# Reading an Antibody Interface on a 4Fe-4S Ferredoxin-Type Domain Protein

The target is a 4Fe-4S ferredoxin-type domain-containing protein from Pseudomonadota.

Target sequence: MPQIDRNRCEGKDDCVRVCPYQVFEVRRMDAEDFSELSFKGKVKAVLHGRMTAYTPAADACRACGLCVTACPEDAIRLVKNPARQAQPAATE

Starting antibody, heavy and light variable domains, each numbered sequentially along its chain: VH: EVQLVQSGAEVKKPGESLKISCKGSGYNSIELQIGWVRQMPGKGLEWMGVILVKGSLTRYSPSFQGQVTISADKSISTAYLQWSSLKASDTAMYYCAREQFTDFDDYYYAIIDVWGKGTTVTVSS VL: QSVLTQPPSASGTPGQRVTISCSGSSSKFEDYVVYWYQQLPGTAPKLFIYRNNDRPSGVPDRFSGSKSGTSASLAISGLRSEDEADYYCAASGPTDTDAVFGTGTKVTVL

Computed backbone of the complex, before any changes:
């Protein structure tokens, strides 16, 4: 599943355009996410209208790598089996 | 079986244009990434850039930005490498290659795993 | 841009072990994954090692890879005449997907 470095992401839509599984949404950054940026990250985010990429359909990701290759800011990497999803812990 | 079929050898004069091709087969076409690699006579391998065939999005090595055009026709899973005006220094072997992501440890990484046989381009007066 | 440095040549007699180094100039190399290619004369490169030390199906087990810190190695044990070729390392990072090839090593079997 994609992992986005919000300090590097400039809210461009390249990841949205190339993803065949519609994993990404570019929108205005949540206040909590903005507060967690570095000082330089906050300055950069303001300059780009506080836009960033989110992964609302992360479960649809097939790790093809198109988003990694396409990102002009090198802000995306693909992680294997991320253990920290917002979903409840699964039994089984 | 995954294959990359490249167009035939080219003999050209300086100043002529050229477009060579690389057709992929046996792939999931929506995920296809095709890179181009130059090898000058007696020299090493040089990565030129990559195209995401479905989205027609291209990323160039800084050394080749503005020197060549990489393009694609997604309907036939074909990538192209193109010169508007060839120079003698463009004489080389040109490989296309599939870039694929594979996992290692916690992350996925790009790898060139399938190569075409190459297209020889000779530019001489 | 990053450069992966290899010795220009290496040699051995049949049955010997030959080791080829690959070193990166950037500290980011520690986070990279290394790949190795064999190029026989007049042919396209062929993937011989991926994920630092894995072999694709069909590659003899006398070829092995390793990576430590800022350096990686390809070792050829039990050197054979058919191993005479050019060998290239390559590397990629989790976000930096531009392929960077090593300078290449010509292996000669004496």
């Amino acid at each position: 599943m994609p992992q986005i470095d919000r300090n590097r992401c400039e809210g461009k839509d390249d990841c949205v355009r190339v993803c065949p599984y519609q994993v990404f949404e570019v929108r205005r950054m949540d206040a909590e996410d903005f507060s967690e940026l570095s000082f330089k990250g906050k300055v950069k985010a303001v300059l780009h209208g506080r836009m960033t990429a989110y992964t609302p359909a992360a479960d649809a990701c097939r790790a093809c790598g198109l988003c990694v290759t396409a990102c002009p800011e090198d802000a995306i990497r693909l992680v294997k089996n991320p253990a920290r999803q917002a979903q409840p812990a699964a039994t089984e | 079986e995954v294959q990359l079929v490249q167009s035939g050898a080219e003999v050209k004069k300086p100043g002529e244009s050229l477009k060579i091709s690389c057709k992929g087969s046996g792939y999931n076409s929506i995920e296809l990434q095709i890179g181009w690699v130059r090898q000058m006579p007696g020299k090493g391998l040089e990565w030129m850039g990559v195209i995401l065939v479905k989205g027609s999005l291209t990323r160039y090595s800084p050394s080749f930005q503005g020197q060549v055009t990489i393009s694609a026709d997604k309907s036939i899973s074909t990538a192209y490498l193109q010169w508007s005006s060839l120079k003698a220094s463009d004489t080389a072997m040109y490989y296309c290659a599939r870039e694929q992501f594979t996992d290692f440890d916690d992350y996925y990484y790009a790898i060139i795993d399938v190569w075409g046989k190459g297209t020889t381009v000779t530019v001489s007066s | 841009q990053s450069v992966l440095t290899q010795p220009p040549s290496a040699s051995g007699t049949p049955g010997q072990r030959v080791t080829i180094s690959c070193s990166g100039s950037s500290s980011k190399f520690e986070d990279y994954v290394v790949y190795w290619y064999q190029q026989l004369p007049g042919t396209a490169p062929k993937l011989f090692i991926y994920r630092n030390n894995d072999r694709p199906s069909g590659v003899p087990d006398r070829f092995s890879g390793s990576k430590s810190g800022t350096s990686a190695s390809l070792a050829i044990s039990g050197l054979r005449s058919e191993d005479e070729a050019d060998y290239y390392c390559a590397a990629s990072g989790p976000t930096d997907t531009d392929a960077v090839f090593g300078t290449g090593t010509k292996v000669t079997v004496l």

Every structure and every outcome here is computed: a prediction model's opinion of the interface, not a laboratory measurement.

## Heavy-chain CDR-H1 and CDR-H3

Trial 1. Three heavy-chain edits arrive together: N28Y in CDR-H1, and F101S and Y107D in CDR-H3. In the starting design, Asn28 only grazes the target's Tyr21. Phe101 lies against the target's Cys64, Gly65 and Val68, and Tyr107 covers Arg77 and Val79. Can you tell me whether this variant is better, worse or the same as the working design for binding the target?

Prediction: Far worse. The model no longer places the antibody with confidence, so there are no new contacts to read. A likely factor is the exchange of two large aromatic side chains for small or charged ones, though the trial cannot divide the blame.

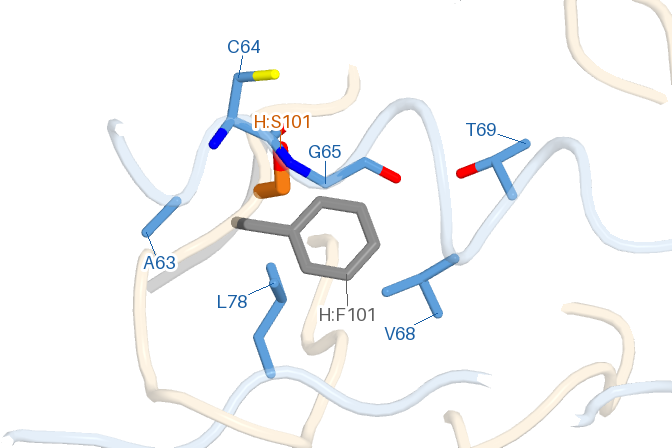
Heavy-chain F101S laid onto the earlier design's pose, with the old side chain gray, the new one orange and the target's Ala63, Cys64, Gly65, Val68, Thr69 and Leu78 blue. Dashes in these pictures mark polar contacts in a single prediction; the discussion ignores those that don't recur across predictions.

Trial 2. Now a single CDR-H3 edit, heavy-chain D103A. Asp103 rests against the target's Lys80 and forms a salt bridge with it. If we introduce D103A, should we expect the binder to improve?

Prediction: Yes, improvement is expected. Ala103 still touches Lys80, but the salt bridge is gone. The contacts alone don't explain a gain. Perhaps the charge pair was worth little, since charged groups must give up water to meet. D103A is carried forward into the working design.

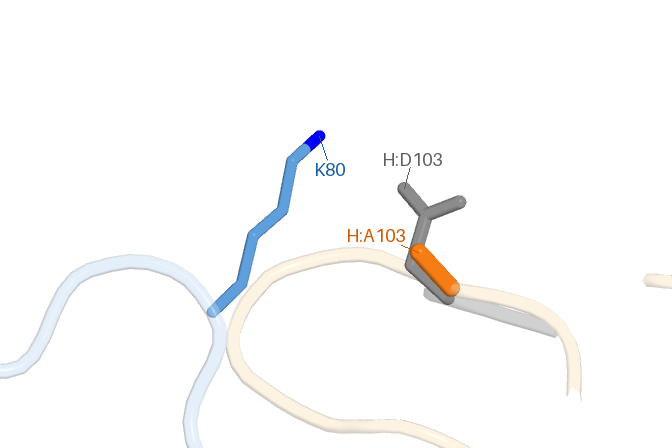
Heavy-chain D103A beside the target's Lys80.

## Heavy-chain CDR-H2 and the CDR-H3 tyrosines

Trial 3. Consider heavy-chain L52I, in CDR-H2. Leu52 nestles among the target's Val18, Leu66, Thr69 and Ala70. What happens to binding when the binder carries L52I?

Prediction: Binding probably stays level, and the working design is unchanged. Ile52 meets the same four residues. Leucine and isoleucine are equally greasy and equal in size, which probably explains the tie.

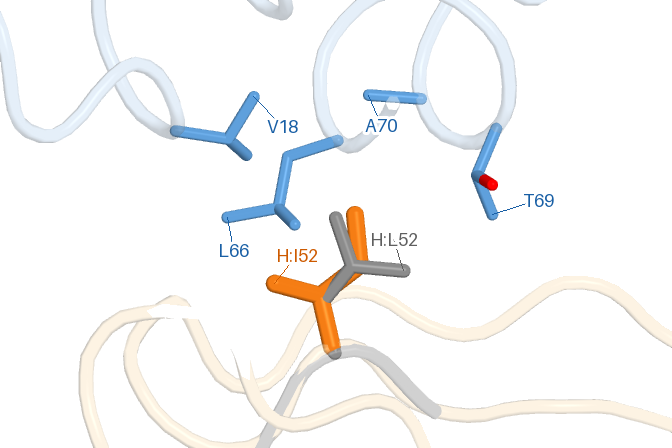
Heavy-chain L52I with the target's Val18, Leu66, Thr69 and Ala70.

Trial 4. Next is heavy-chain Y107H, on its own. In the working design, Tyr107 hydrogen-bonds to the target's Arg77 and lies against both Arg77 and Val79. I'm tempted to drop Y107H from the panel. Would that mean missing a better binder?

Prediction: No, drop it; binding declines by a large margin. No trustworthy placement remains, so the new contacts are unknown. Histidine is a smaller, more polar ring without tyrosine's hydroxyl, and it may not replace what Tyr107 offers. The working design stands.

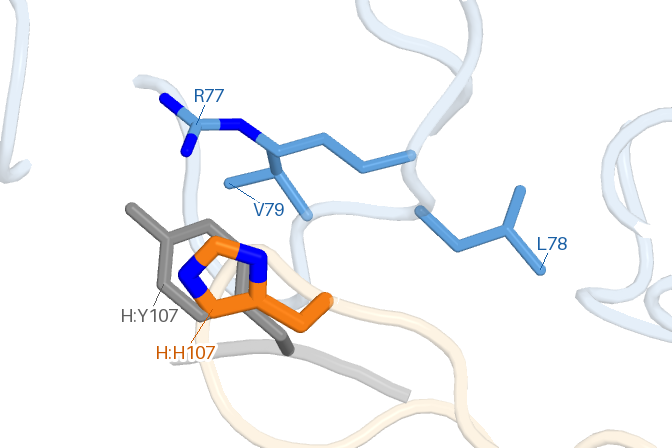
Heavy-chain Y107H laid onto the earlier design's pose, with the target's Arg77, Leu78 and Val79.

Trial 5. One position along sits heavy-chain Tyr108, which covers the target's Ala63, Leu78 and Lys80 while its backbone pairs with the backbone of Leu78. What does Y108W do to the strength of the complex?

Prediction: It weakens it. Yet Trp108 keeps every one of those contacts, so they don't explain the decline. Tryptophan is bulkier and has no hydroxyl, and either difference might matter. The working design keeps Tyr108.

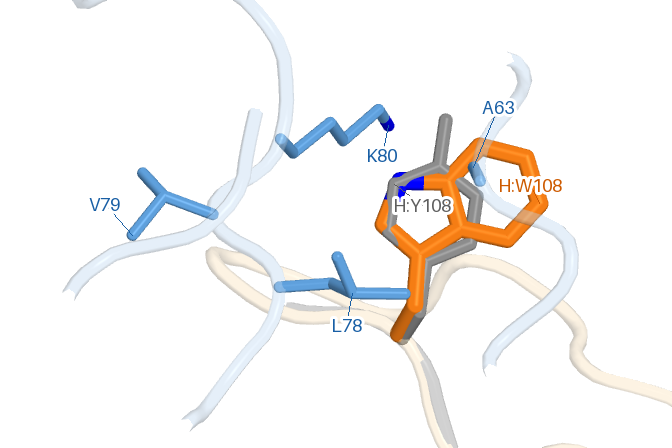
Heavy-chain Y108W with the target's Ala63, Leu78, Val79 and Lys80.

Trial 6. Three edits: L52I and G55W in heavy-chain CDR-H2, and D96I in light-chain CDR-L3. Leu52 has the contacts described earlier, while Gly55 and Asp96 have no steady contact with the target. Is this variant better, worse or the same as the working design?

Prediction: The same, so nothing is carried forward. Ile52 keeps its neighbors, Trp55 reaches the target's Arg17 and Val18, and Ile96 lightly brushes Asp74. Light-chain Pro94 also settles on Arg77. Against that, heavy-chain Ile30 and Glu31 lose their packing against Tyr21, and Leu57 loses Val18. Gains and losses may simply cancel.

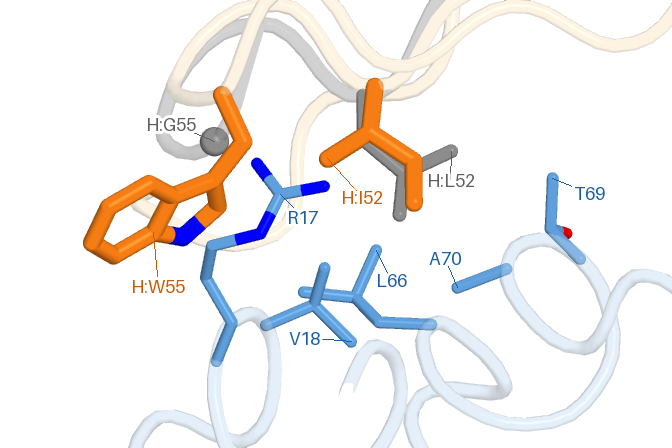
Heavy-chain L52I and G55W with the target's Arg17, Val18, Leu66, Thr69 and Ala70.

## Heavy-chain loops and light-chain CDR-L3 together

Trial 7. The edits are heavy-chain R59T in CDR-H2, heavy-chain F101S again, and light-chain P94G. The Arg59 side chain hydrogen-bonds to the backbone of the target's Thr69 and Cys71 and forms a salt bridge with Asp74. Phe101 covers Cys64, Gly65 and Val68; Pro94 lightly meets Val68, Ile76 and Arg77. Should we expect this combination to improve the binder?

Prediction: No, expect a steep decline. The pose becomes unreliable, and the working design stays. Threonine carries no charge to pair with Asp74, and serine lacks the phenylalanine ring. Either loss could contribute.

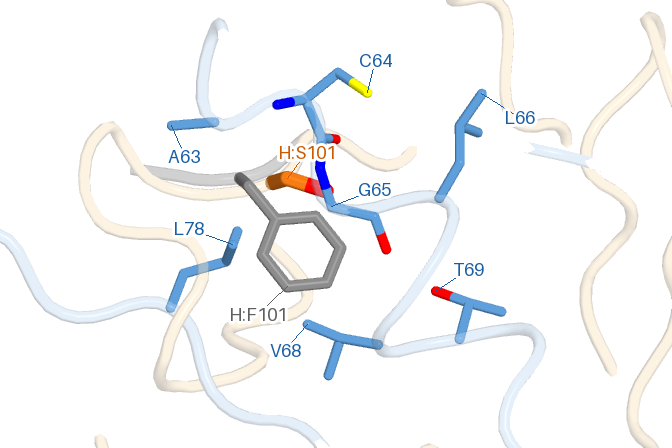
Heavy-chain F101S laid onto the earlier design's pose, with the target's Ala63, Cys64, Gly65, Leu66, Val68, Thr69 and Leu78.

Trial 8. Here come heavy-chain R59A and Y107L with light-chain T95E. Arg59 holds Thr69, Cys71 and Asp74 as before, and Tyr107 both hydrogen-bonds to Arg77 and packs against Arg77 and Val79. Thr95 sits against the target's Asp74 and Arg77. What happens to binding when all three change?

Prediction: Binding probably deteriorates badly. Again the model cannot settle on a pose, and nothing is carried forward. Alanine cannot form the charge pair with Asp74, a plausible part of the loss, but the edits are not separated.

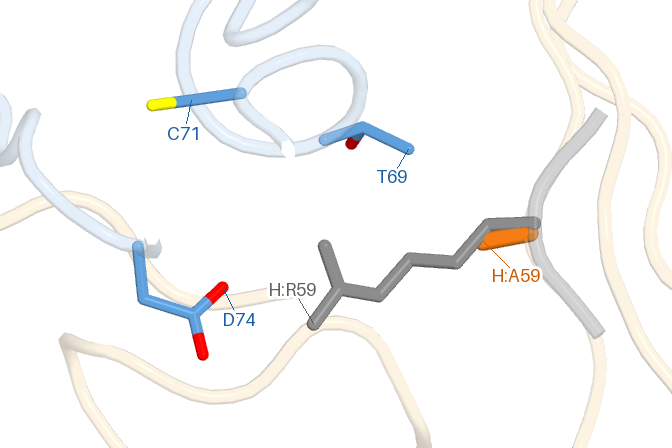
Heavy-chain R59A laid onto the earlier design's pose, with the target's Thr69, Cys71 and Asp74.

Trial 9. Three heavy-chain edits: V50H in CDR-H2, and D105E and Y107W in CDR-H3. Val50 has only slight contact with the target's Thr69, and Asp105 only slight contact with Lys80. Tyr107 keeps its hydrogen bond to Arg77 and its packing on Arg77 and Val79. Suppose I leave this variant out. Do I miss a better binder?

Prediction: No, leave it out; binding declines. His50 now rests on Thr69, and Glu105 still only skims Lys80. Trp107 covers Gln3, Arg77 and Val79, but its hydrogen bond to Arg77 disappears, and Leu57 loses Val18. The missing hydrogen bond fits the decline without proving its cause. The working design is unchanged.

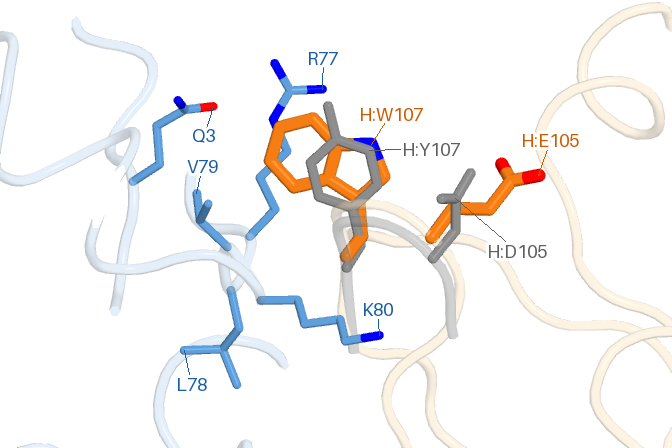
Heavy-chain Y107W and D105E with the target's Gln3, Arg77, Leu78, Val79 and Lys80.

Trial 10. Try heavy-chain L52I, A103N and D106E. Leu52 fills its usual greasy patch, and Ala103 touches the target's Lys80. Asp106 pairs backbone to backbone with Lys80 and forms a salt bridge with Arg84. What does this set do to the strength of the complex?

Prediction: Nothing notable, and the working design stays. Ile52 repeats the old contacts, Asn103 meets Lys80 only lightly, and light-chain Pro94 gains Arg77. Glu106 keeps the backbone pairing but loses the salt bridge. That pairing may survive because it doesn't rely on the side chain.

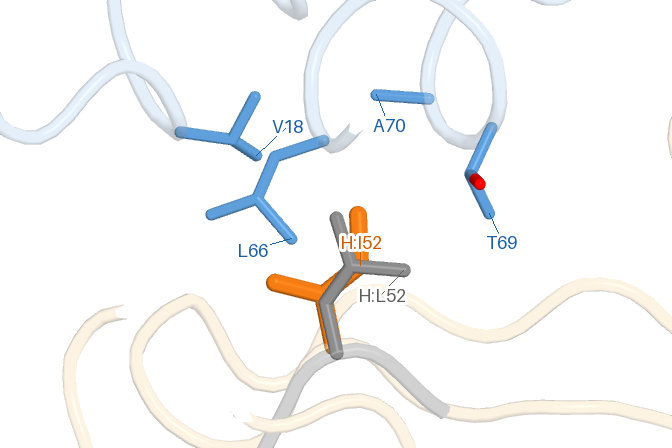
Heavy-chain L52I with the target's Val18, Leu66, Thr69 and Ala70.

Trial 11. Now heavy-chain Q33N in CDR-H1, heavy-chain D106G and light-chain T95D. Gln33 packs against the target's Leu66 and Thr69 and hydrogen-bonds to Thr69. Asp106 holds Lys80 and Arg84, and Thr95 meets Asp74 and Arg77. Better, worse or the same?

Prediction: Far worse, with no dependable pose to inspect. One possible contributor is Asp95, whose negative charge would sit near the target's own Asp74. The three edits remain entangled, and the working design does not change.

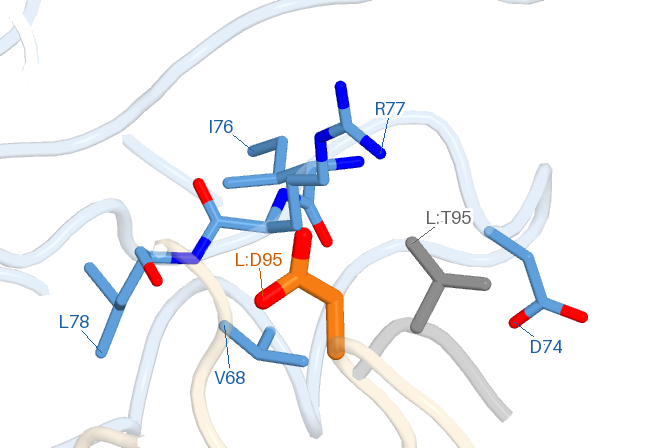
Light-chain T95D laid onto the earlier design's pose, with the target's Val68, Asp74, Ile76, Arg77 and Leu78.

Trial 12. Take heavy-chain L52I and K54A with light-chain D96I. Leu52 sits among Val18, Leu66, Thr69 and Ala70; neither Lys54 nor Asp96 has a steady target contact. Should we expect improvement?

Prediction: Yes, improvement is expected. Ile52 repeats the old contacts, Ala54 still touches nothing steadily, and Ile96 now packs against Asp74. Unedited Tyr107 also gains packing and a hydrogen bond with the target's Gln85. Removing Asp96's negative charge near Asp74 may help, although trial 6 included D96I without a gain. K54A was never tested alone, so credit stays shared. All three edits join D103A in the working design.

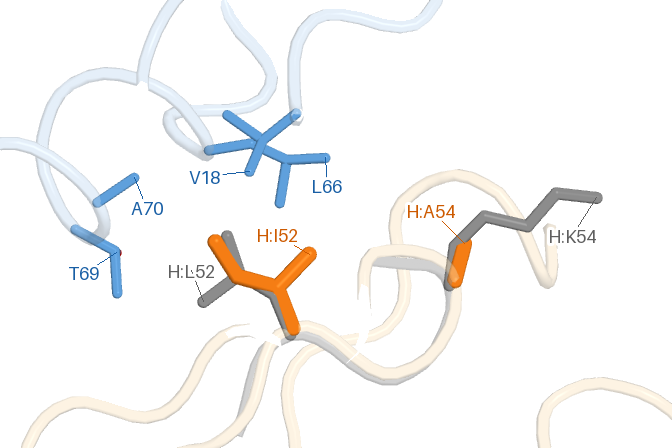
Heavy-chain L52I and K54A with the target's Val18, Leu66, Thr69 and Ala70.

## Heavy-chain contact surfaces revisited

Trial 13. The edits are heavy-chain Q33N and I52Y with light-chain P94E. Gln33 still engages Leu66 and Thr69, Ile52 fills the patch of Val18, Leu66, Thr69 and Ala70, and Pro94 lightly touches Val68, Ile76 and Arg77. What happens to binding?

Prediction: Binding probably deteriorates sharply, and the pose is lost. Tyrosine is larger and more polar than isoleucine, so it may suit that greasy patch poorly. The other two edits could matter as well. Nothing is carried forward.

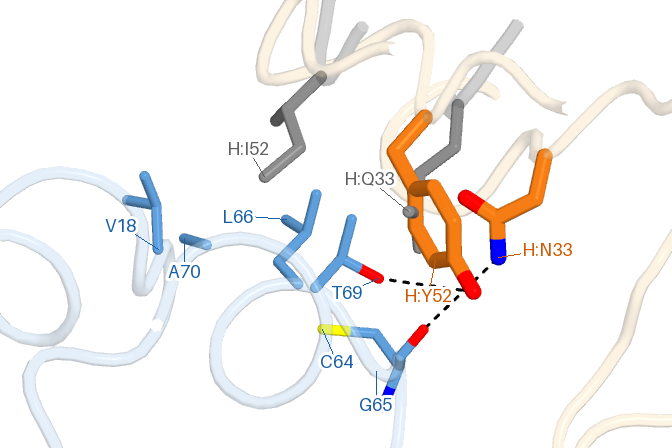
Heavy-chain I52Y and Q33N with the target's Val18, Cys64, Gly65, Leu66, Thr69 and Ala70.

Trial 14. Next, heavy-chain R59Y, D105N and Y108R. The Arg59 side chain hydrogen-bonds to the backbone of Cys71 and pairs with Asp74. Asp105 skims Lys80. Tyr108 covers Ala63, Leu78, Val79 and Lys80, with backbone pairing to Leu78. Would dropping this variant cost us a better binder?

Prediction: No, drop it; binding falls far below the working design, which stays. No pose can be trusted. Arg108 would bring positive charge toward the target's Lys80, while Tyr59 gives up the charge that pairs with Asp74. Both are plausible costs.

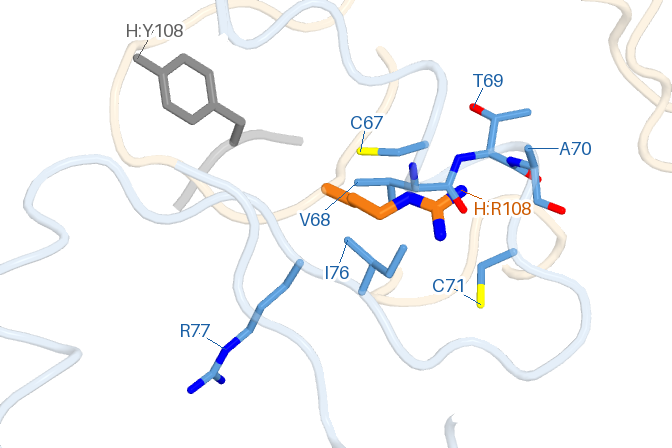
Heavy-chain Y108R laid onto the earlier design's pose, with the target's Cys67, Val68, Thr69, Ala70, Cys71, Ile76 and Arg77.

Trial 15. Consider D106V, Y107S and Y108T, all in heavy-chain CDR-H3. Asp106 holds Lys80 and Arg84. Tyr107 hydrogen-bonds to Arg77 and Gln85 and packs on both, as well as on Val79. Tyr108 has the contacts just described. What do these edits do to the strength of the complex?

Prediction: They weaken it greatly. This time the contacts are visible: the backbone pairings with Lys80 and Leu78 persist, but the Arg84 salt bridge goes. Ser107 keeps only a hydrogen bond to Arg77, and Thr108 packs on Leu78 alone. Light-chain Pro94 gains Arg77. Losing two broad aromatic surfaces probably outweighs that gain. The working design holds.

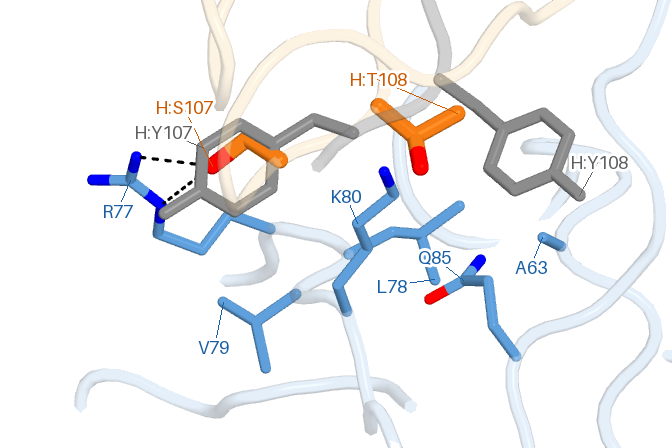
Heavy-chain Y107S and Y108T with the target's Ala63, Arg77, Leu78, Val79, Lys80 and Gln85.

Trial 16. Finally, heavy-chain D105Q alone. Asp105 has only a slight contact with the target's Lys80. Better, worse or the same?

Prediction: The same. Gln105 has the same slight contact, so losing the negative charge appears to matter little here. The edit is not carried forward.

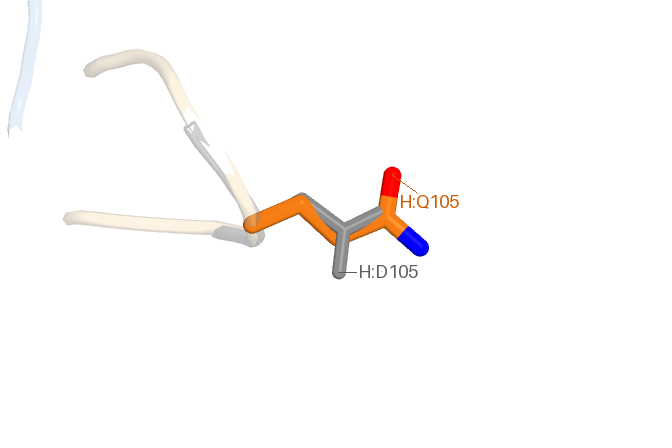
Heavy-chain D105Q, with no target residue close enough to be drawn.

The overall best is therefore the working design from trial 12, carrying heavy-chain D103A, L52I and K54A and light-chain D96I. It is predicted to be far better than the start, with moderate confidence in its interface.

Final design: VH: EVQLVQSGAEVKKPGESLKISCKGSGYNSIELQIGWVRQMPGKGLEWMGVIIVAGSLTRYSPSFQGQVTISADKSISTAYLQWSSLKASDTAMYYCAREQFTAFDDYYYAIIDVWGKGTTVTVSS VL: QSVLTQPPSASGTPGQRVTISCSGSSSKFEDYVVYWYQQLPGTAPKLFIYRNNDRPSGVPDRFSGSKSGTSASLAISGLRSEDEADYYCAASGPTITDAVFGTGTKVTVL

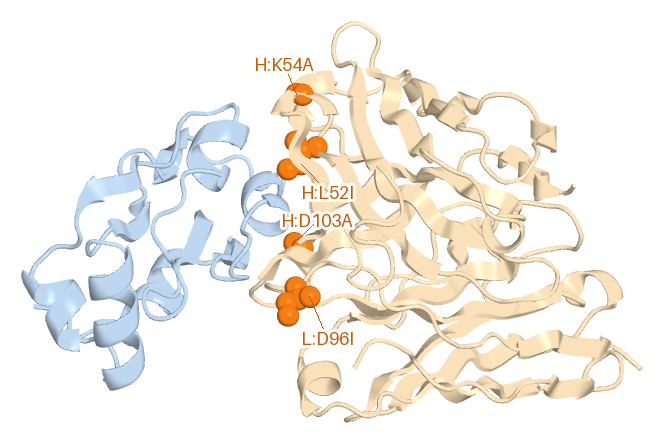
The whole final complex, target pale blue and binder pale orange, with the side chains that differ from the start as orange spheres.

## What this target wants from a binder

The predictions favor a heavy-chain-led interface. Tyrosine at heavy-chain 107 is the clearest need: histidine alone is predicted to be far worse, and every other replacement fell in company. It offers both an aromatic surface and a hydrogen bond to the target's Arg77. Tyrosine at 108 is also favored, since even tryptophan is predicted to be weaker.

At heavy-chain 52, a mid-sized greasy side chain suits Val18, Leu66 and Ala70; leucine and isoleucine look interchangeable. Keeping Arg59 for Asp74, Phe101 for the Cys64 to Val68 stretch, and Gln33 for Leu66 and Thr69 is prudent, though their replacements were tested only in groups.

Not every charge earns its place. Alanine is favored over aspartate at heavy-chain 103, and position 105 tolerates glutamine. At 106, backbone pairing with Lys80 can continue without the Arg84 salt bridge.

On the light chain, the predictions give reason to be wary of acidic residues at 95, near Asp74, while isoleucine at 96 belongs to the best combination. Neither effect has been isolated. Above all, avoid trading the CDR-H3 aromatics for small or charged side chains.